# Tuning a minibinder against a MoaD/ThiS family protein

The target is a MoaD/ThiS family protein from Eubacteriaceae.

Target sequence: MICVKYKGELRNITGAEVENIECRNMKELLLLLRKKYGRKALKAMQRCHIVVNGKRADSNFKFKDRDEVVFIPVCCGG

Starting binder sequence: GPSSQQERNKLLYDLMIEILYQEYEKKGLIKEYGSEEEMEADLAEYIKKHPEEFYKKHGKDLGSDYSKKDVIEAVKANQ

Every structure and outcome here is a computed prediction, and none comes from measurement.

## Round 1: H58Y

Binder residue H58, in helix 3, has no steady contact with the target. Can you tell whether H58Y damages the interface?

Yes, binding likely suffers, and the starting design remains the parent sequence. The variant cannot be placed on the target with confidence, and the contacts do not explain why.

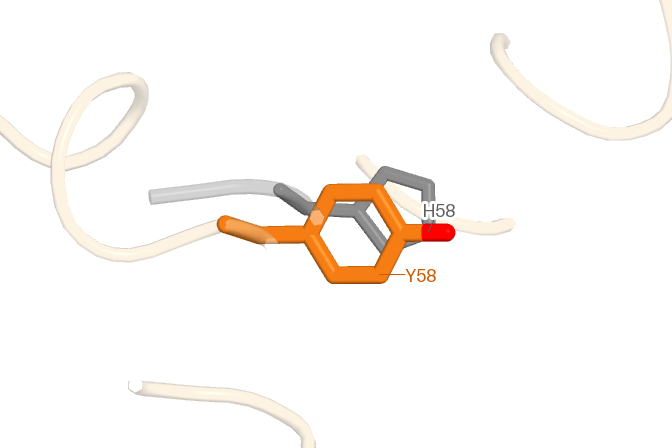
H58Y is shown with the old side chain in gray and the new one in orange, while target residues, blue in these close-ups, are too distant to appear. Dashes in these pictures mark polar contacts in a single prediction; the description keeps to bonds found in a majority of the models.

## Round 2: R8N

In the binder's helix 1, R8 rests against target R24, although both are positively charged. Up, down, or flat: where does predicted binding go after R8N?

Down, and steeply, so R8 stays. No reliable model of the complex emerges. Arginines can stack despite their like charges, and the short asparagine probably cannot reproduce that contact.

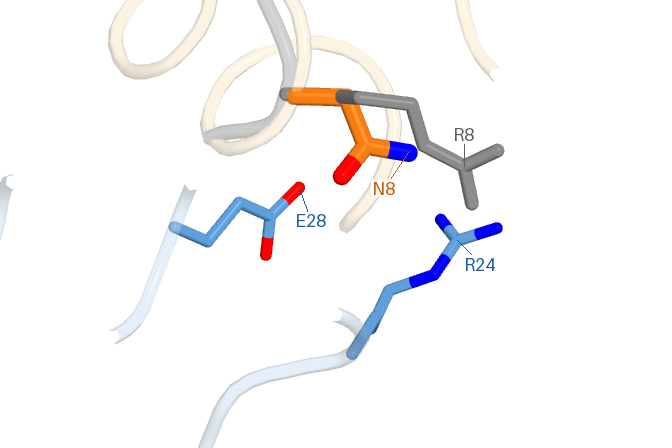
R8N is overlaid on the parent's pose, beside target R24 and E28.

## Round 3: Y21Q

Y21, also in the binder's helix 1, lies against target R39. Would Y21Q strengthen the binder's grip?

No, the predicted grip is far weaker, and the mutation is dropped. The binder's position becomes uncertain. An aromatic ring offers arginine a flat, electron-rich face, and flexible glutamine probably cannot match the particular fit of this tyrosine.

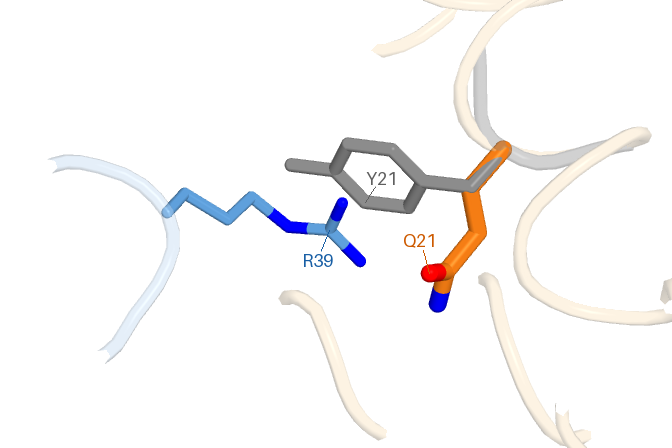
Y21Q is overlaid on the parent's pose, next to target R39.

## Round 4: R8E/E18R/E25W

Along the binder's helix 1, R8 leans on target R24, and E25 forms a salt bridge with target K43. Between them, E18 lies against target L31 and R34 and pairs with the charges of R34 and R39. Does R8E/E18R/E25W harm the interface?

Yes, binding likely suffers badly, and the parent sequence stands. There is no dependable structure from which to read new contacts. Replacing two glutamates that face positive residues, one of them with a positive side chain, is a plausible cause, but the three mutations cannot be judged separately.

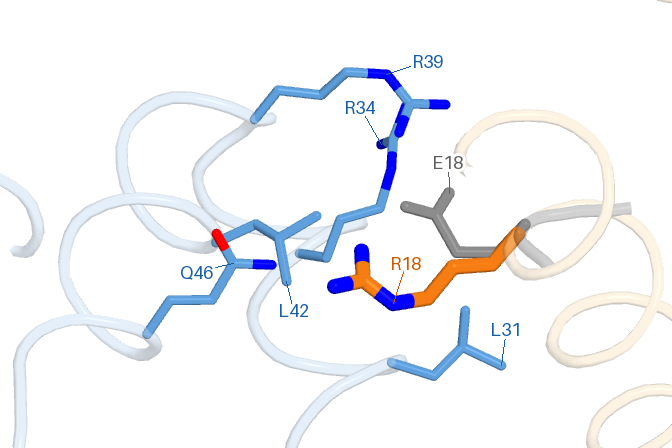
E18R is overlaid on the parent's pose, among target L31, R34, R39, L42 and Q46.

## Round 5: Y21W

Y21W puts a larger aromatic group where the binder's tyrosine meets target R39. Is predicted binding up, down, or flat?

Far down, so Y21 is retained. The model finds no convincing way to seat this variant. Since glutamine also fails here, the position seems to need tyrosine's size and shape, and aromatic character alone is not enough.

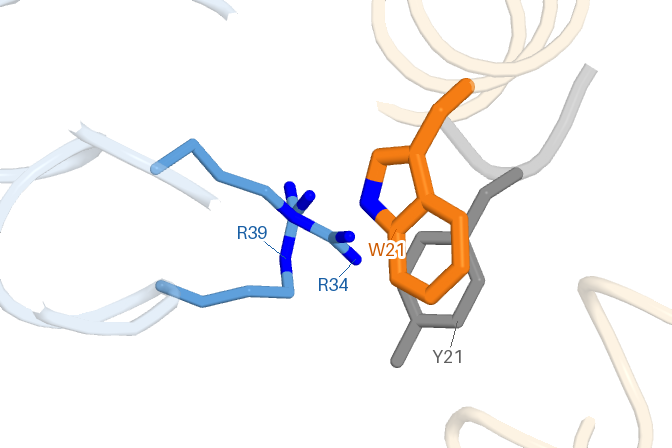
Y21W is shown with target R34 and R39.

## Round 6: E36A

From the binder's helix 2, E36 makes a salt bridge with target R39. Would E36A tighten the binder's hold?

No, it is predicted to loosen the hold greatly, and E36 stays. The bound arrangement is no longer well defined. Alanine has neither the charge nor the reach to pair with arginine, which suggests that this salt bridge helps anchor helix 2.

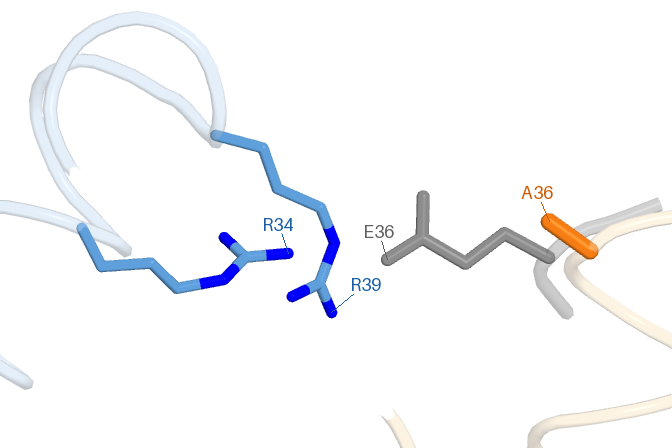
E36A is overlaid on the parent's pose, near target R34 and R39.

## Round 7: Q22N

Q22, in the binder's helix 1, only grazes target L42 and Q46. Would you say that Q22N, which keeps the amide but shortens the side chain by one carbon, damages the interface?

Yes, predicted binding suffers severely, and the mutation is discarded. The variant has no trustworthy placement, and such light contacts hardly explain so large a loss. Asparagine suits helices less well than glutamine does, so it may unsettle helix 1.

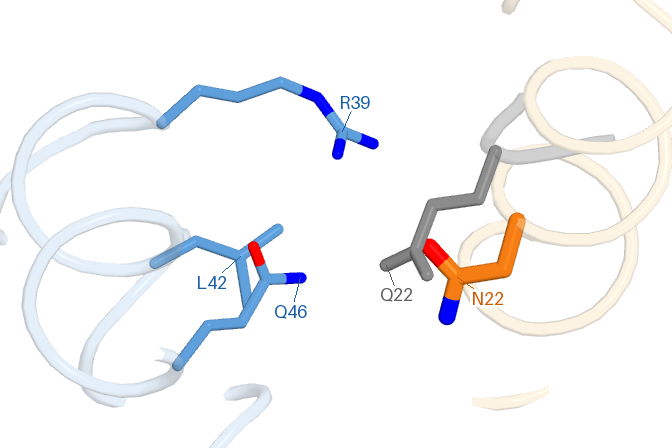
Q22N is shown with target R39, L42 and Q46.

## Round 8: D61E/L62F/S64M

D61 and L62, in the binder's helix 3, brush target K27, while S64 in the following loop lightly touches target N60 and K62. Up, down, or flat: what is expected of binding after D61E/L62F/S64M?

Down by a wide margin, leaving the parent sequence unchanged. The complex is too uncertain to reveal new contacts. All three side chains grow, so crowding is possible, though no single mutation can be blamed.

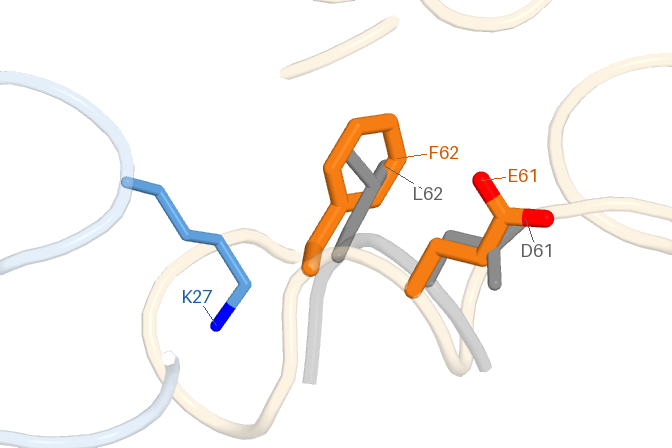
D61E and L62F are overlaid on the parent's pose, beside target K27.

## Round 9: Y66N

The binder's loop residue Y66 forms a hydrogen bond with target E28. Would Y66N give a firmer grip?

No, the modelled grip weakens sharply, so Y66 remains. The prediction does not settle on a bound position. Asparagine can also donate hydrogen bonds, but it is probably too short to reach target E28 as the tyrosine does.

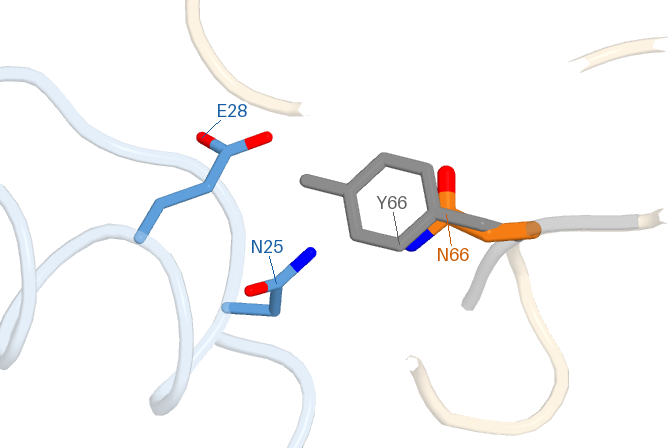
Y66N is overlaid on the parent's pose, with target N25 and E28.

## Round 10: L62Y

Binder L62 makes only glancing contact with target K27. Can you tell whether L62Y, with no other mutation, hurts the interface?

Yes, binding likely suffers greatly, and leucine is kept. The variant cannot be positioned reliably. The marginal contact explains little, but leucine's shape may matter for holding helix 3 and the next loop in place. That would also fit round 8, which includes L62F.

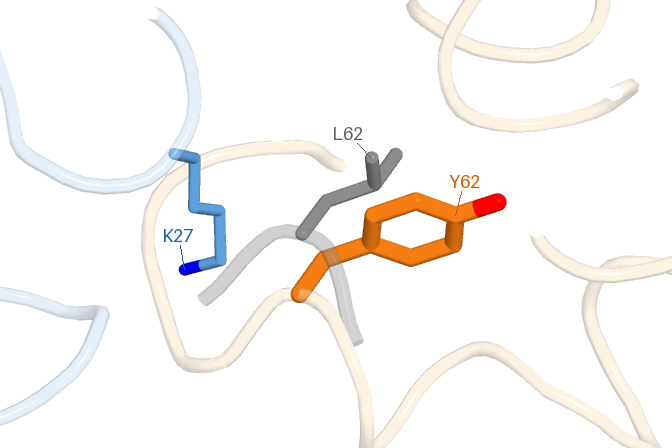
L62Y is shown beside target K27.

## Round 11: D42A/H58Y

Neither D42 in the binder's helix 2 nor H58 in its helix 3 has lasting contact with the target. Does predicted binding go up, go down, or stay flat after D42A/H58Y?

Up, and this variant becomes the parent sequence. A42 and Y58 make no steady target contacts either. Elsewhere, however, binder E36 now lies against target R39, and binder E40 gains salt bridges with target R34 and R39.

H58Y alone is unfavorable in round 1, so D42A appears to make the difference, by itself or in combination with Y58. Alanine favors helices more than aspartate does, and it may steady helix 2 so that its glutamates meet the target's arginines.

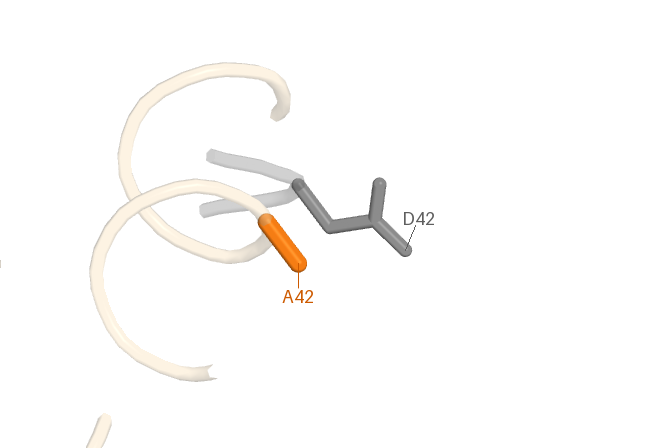
D42A is shown with no target residue near enough to draw.

## Round 12: D61Y

D61, in the binder's helix 3, just skims target K27. Would D61Y, trading a negative charge for an aromatic ring, strengthen the grip?

Yes, it strengthens predicted binding, and D61Y joins the parent sequence. Y61 still only skims target K27, but binder K10 no longer sits close to the like charge of target K35. Relief of that repulsion may contribute, though how the mutation brings it about is unclear.

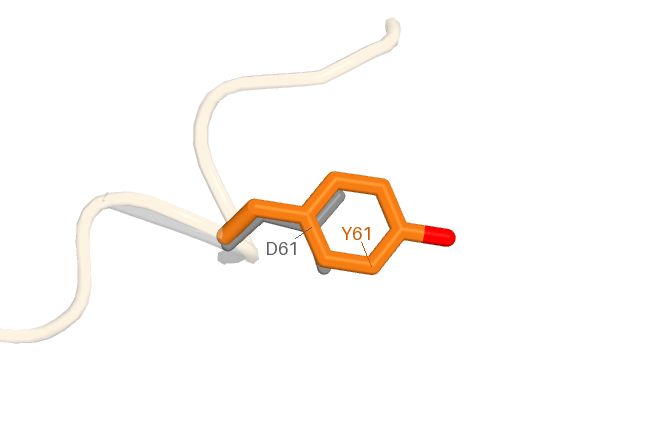
D61Y is shown with no target residue within drawing range.

## Round 13: I30D

I30 sits in the loop between the binder's first two helices, without steady target contact. Does I30D damage the interface?

No, it likely benefits binding, and the mutation is carried forward. D30 has no regular partner on the target either, so contacts do not account for the gain. Aspartate often suits turns and exposed loops better than isoleucine does, which may help here.

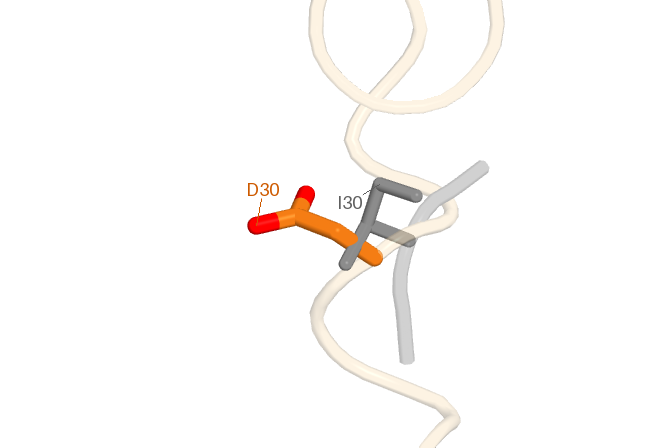
I30D is shown with no target residue close enough to appear.

## Round 14: E32K

E32, in the same binder loop, also lacks a steady partner on the target. Up, down, or flat: how does predicted binding respond to the charge reversal E32K?

Roughly flat, so the parent sequence keeps E32. K32 forms no lasting target contact. Charge seems to matter little at this position, presumably because neither side chain engages the target.

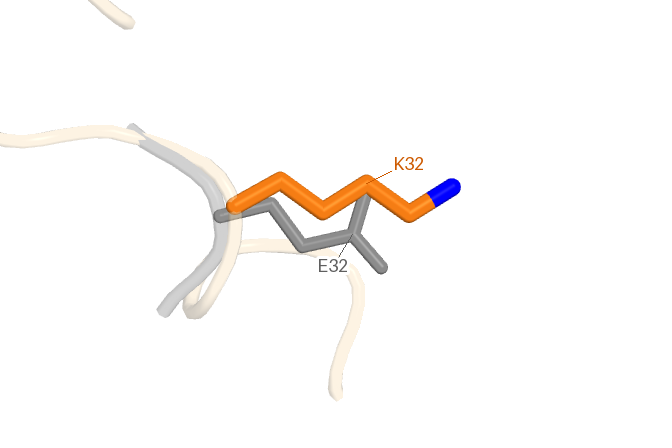
E32K is shown without target residues, as none lies near enough.

## Round 15: E25D/L62N/D65N

Binder E25 pairs with target K43, and binder L62 grazes target K27. The binder's loop residue D65 rests on target N25 and forms salt bridges with target K27 and K62. Would E25D/L62N/D65N improve the binder's hold?

No, the computed hold is much weaker, and none of the three is kept. The model cannot say with confidence where the variant sits. E25D shortens an acid's reach, L62N removes a hydrophobic side chain, and D65N neutralizes a charge shared by two lysines. Any or all of these could be responsible.

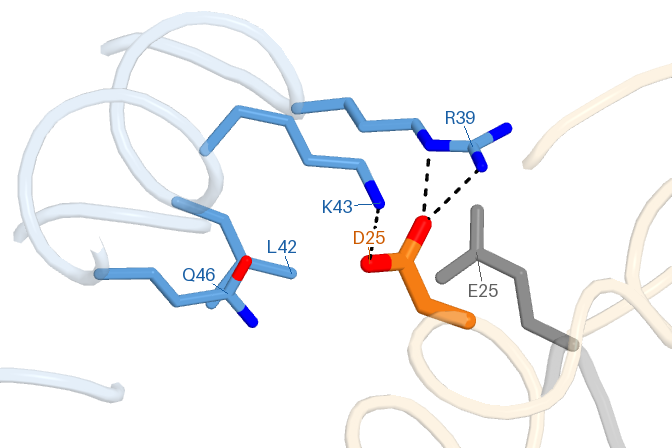
E25D is shown with target R39, L42, K43 and Q46.

## Round 16: D14I

D14, in the binder's helix 1, forms a salt bridge with target K35. Would you expect D14I to harm the interface?

Yes, binding likely suffers heavily, so D14 stays. No credible bound arrangement is found. Isoleucine cannot pair with the lysine's charge, and the hydrophobic target L31 nearby apparently offers too little in return.

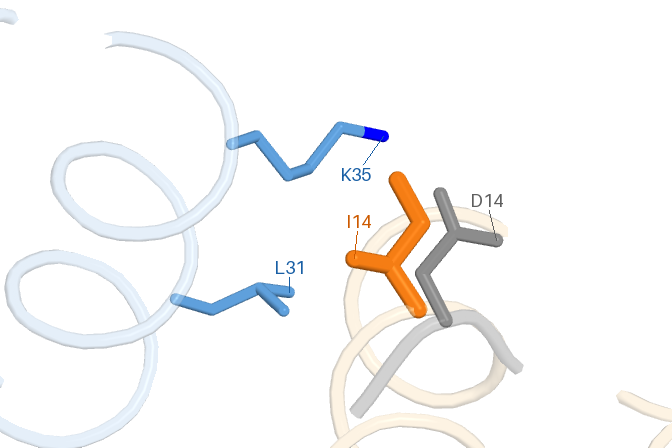
D14I is overlaid on the parent's pose, near target L31 and K35.

## Round 17: Y13L/H50N/K68R

The binder's Y13 in helix 1, H50 in a loop and K68 in helix 4 all lack steady target contacts. Is predicted binding up, down, or flat after Y13L/H50N/K68R?

Up, and all three mutations enter the parent sequence. None of the new side chains engages the target consistently, so the contacts leave the gain unexplained. An effect on the binder's own fold is plausible, but the credit belongs to the set as a whole.

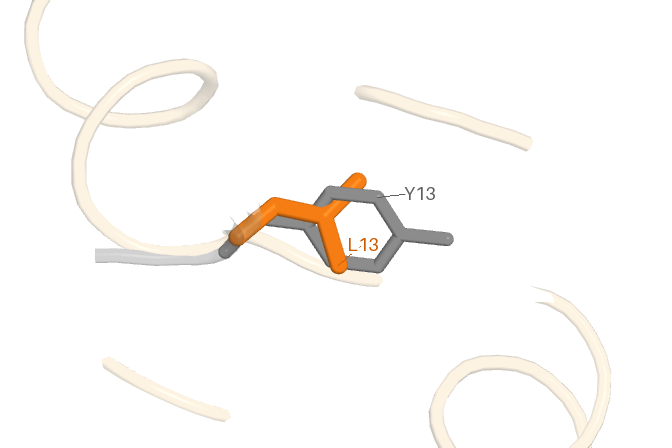
Y13L is shown with no target residue near enough to include.

## Round 18: L11Y

L11, in the binder's helix 1, nestles against target E28, L31 and L32. Would L11Y strengthen the binder's grip?

No, it weakens the predicted grip drastically, and L11 is retained. The variant's placement is too doubtful to show new contacts. Leucine probably fits this largely hydrophobic patch closely, leaving little room for a bigger ring with a polar tip.

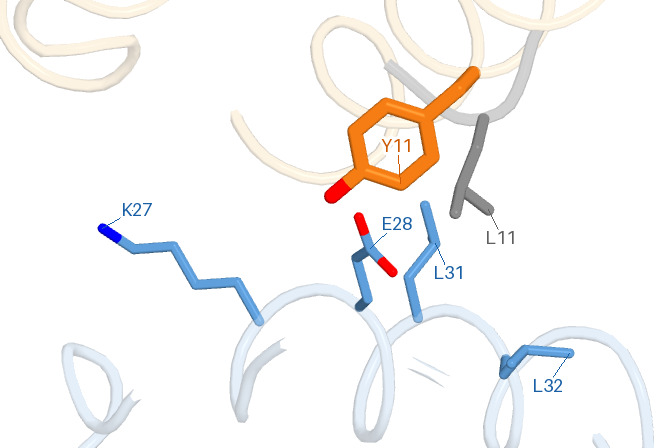
L11Y is shown among target K27, E28, L31 and L32.

## The resulting design

The best design is the parent sequence from round 17, which carries Y13L/I30D/D42A/H50N/H58Y/D61Y/K68R. It is predicted to bind far better than the starting design, and its interface is modelled with confidence.

Final binder sequence: GPSSQQERNKLLLDLMIEILYQEYEKKGLDKEYGSEEEMEAALAEYIKKNPEEFYKKYGKYLGSDYSRKDVIEAVKANQ

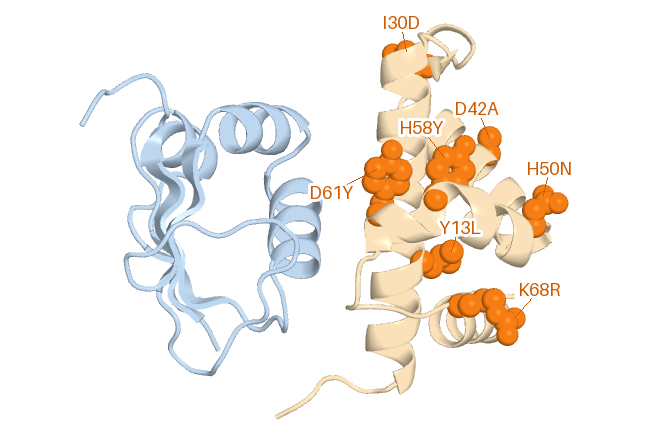
The whole final complex is shown with the target in pale blue, the binder in pale orange, and the side chains that differ from the start as orange spheres.

## What this target wants from a binder

The predictions favor acidic side chains placed to meet the target's lysines and arginines. On the binder's helix 1, D14 pairs with target K35 and E25 with target K43. Binder E18, E36 and E40 converge on target R34 and R39, while binder D65 reaches target K27 and K62 from a loop.

Among these charges, the models favor side chains that fit closely. Binder L11 supplies a medium-sized hydrophobic group against target E28, L31 and L32, and binder L15 lies along target K27. The binder's Y21 meets target R39, and its R8 rests on target R24 despite the like charge. Hydrogen bonds from binder S64 to target K62 and from binder Y66 to target E28 complete the interface.

The predictions argue against removing the binder's paired acids, shortening R8 or Y66, enlarging L11, or exchanging Y21 for glutamine or tryptophan. Even Q22 and L62, which hardly reach the target, tolerate none of the replacements tried. The predicted gains all come from binder positions with little or no target contact, so the favored approach is to preserve the contacting side chains and explore the helices and loops that support them.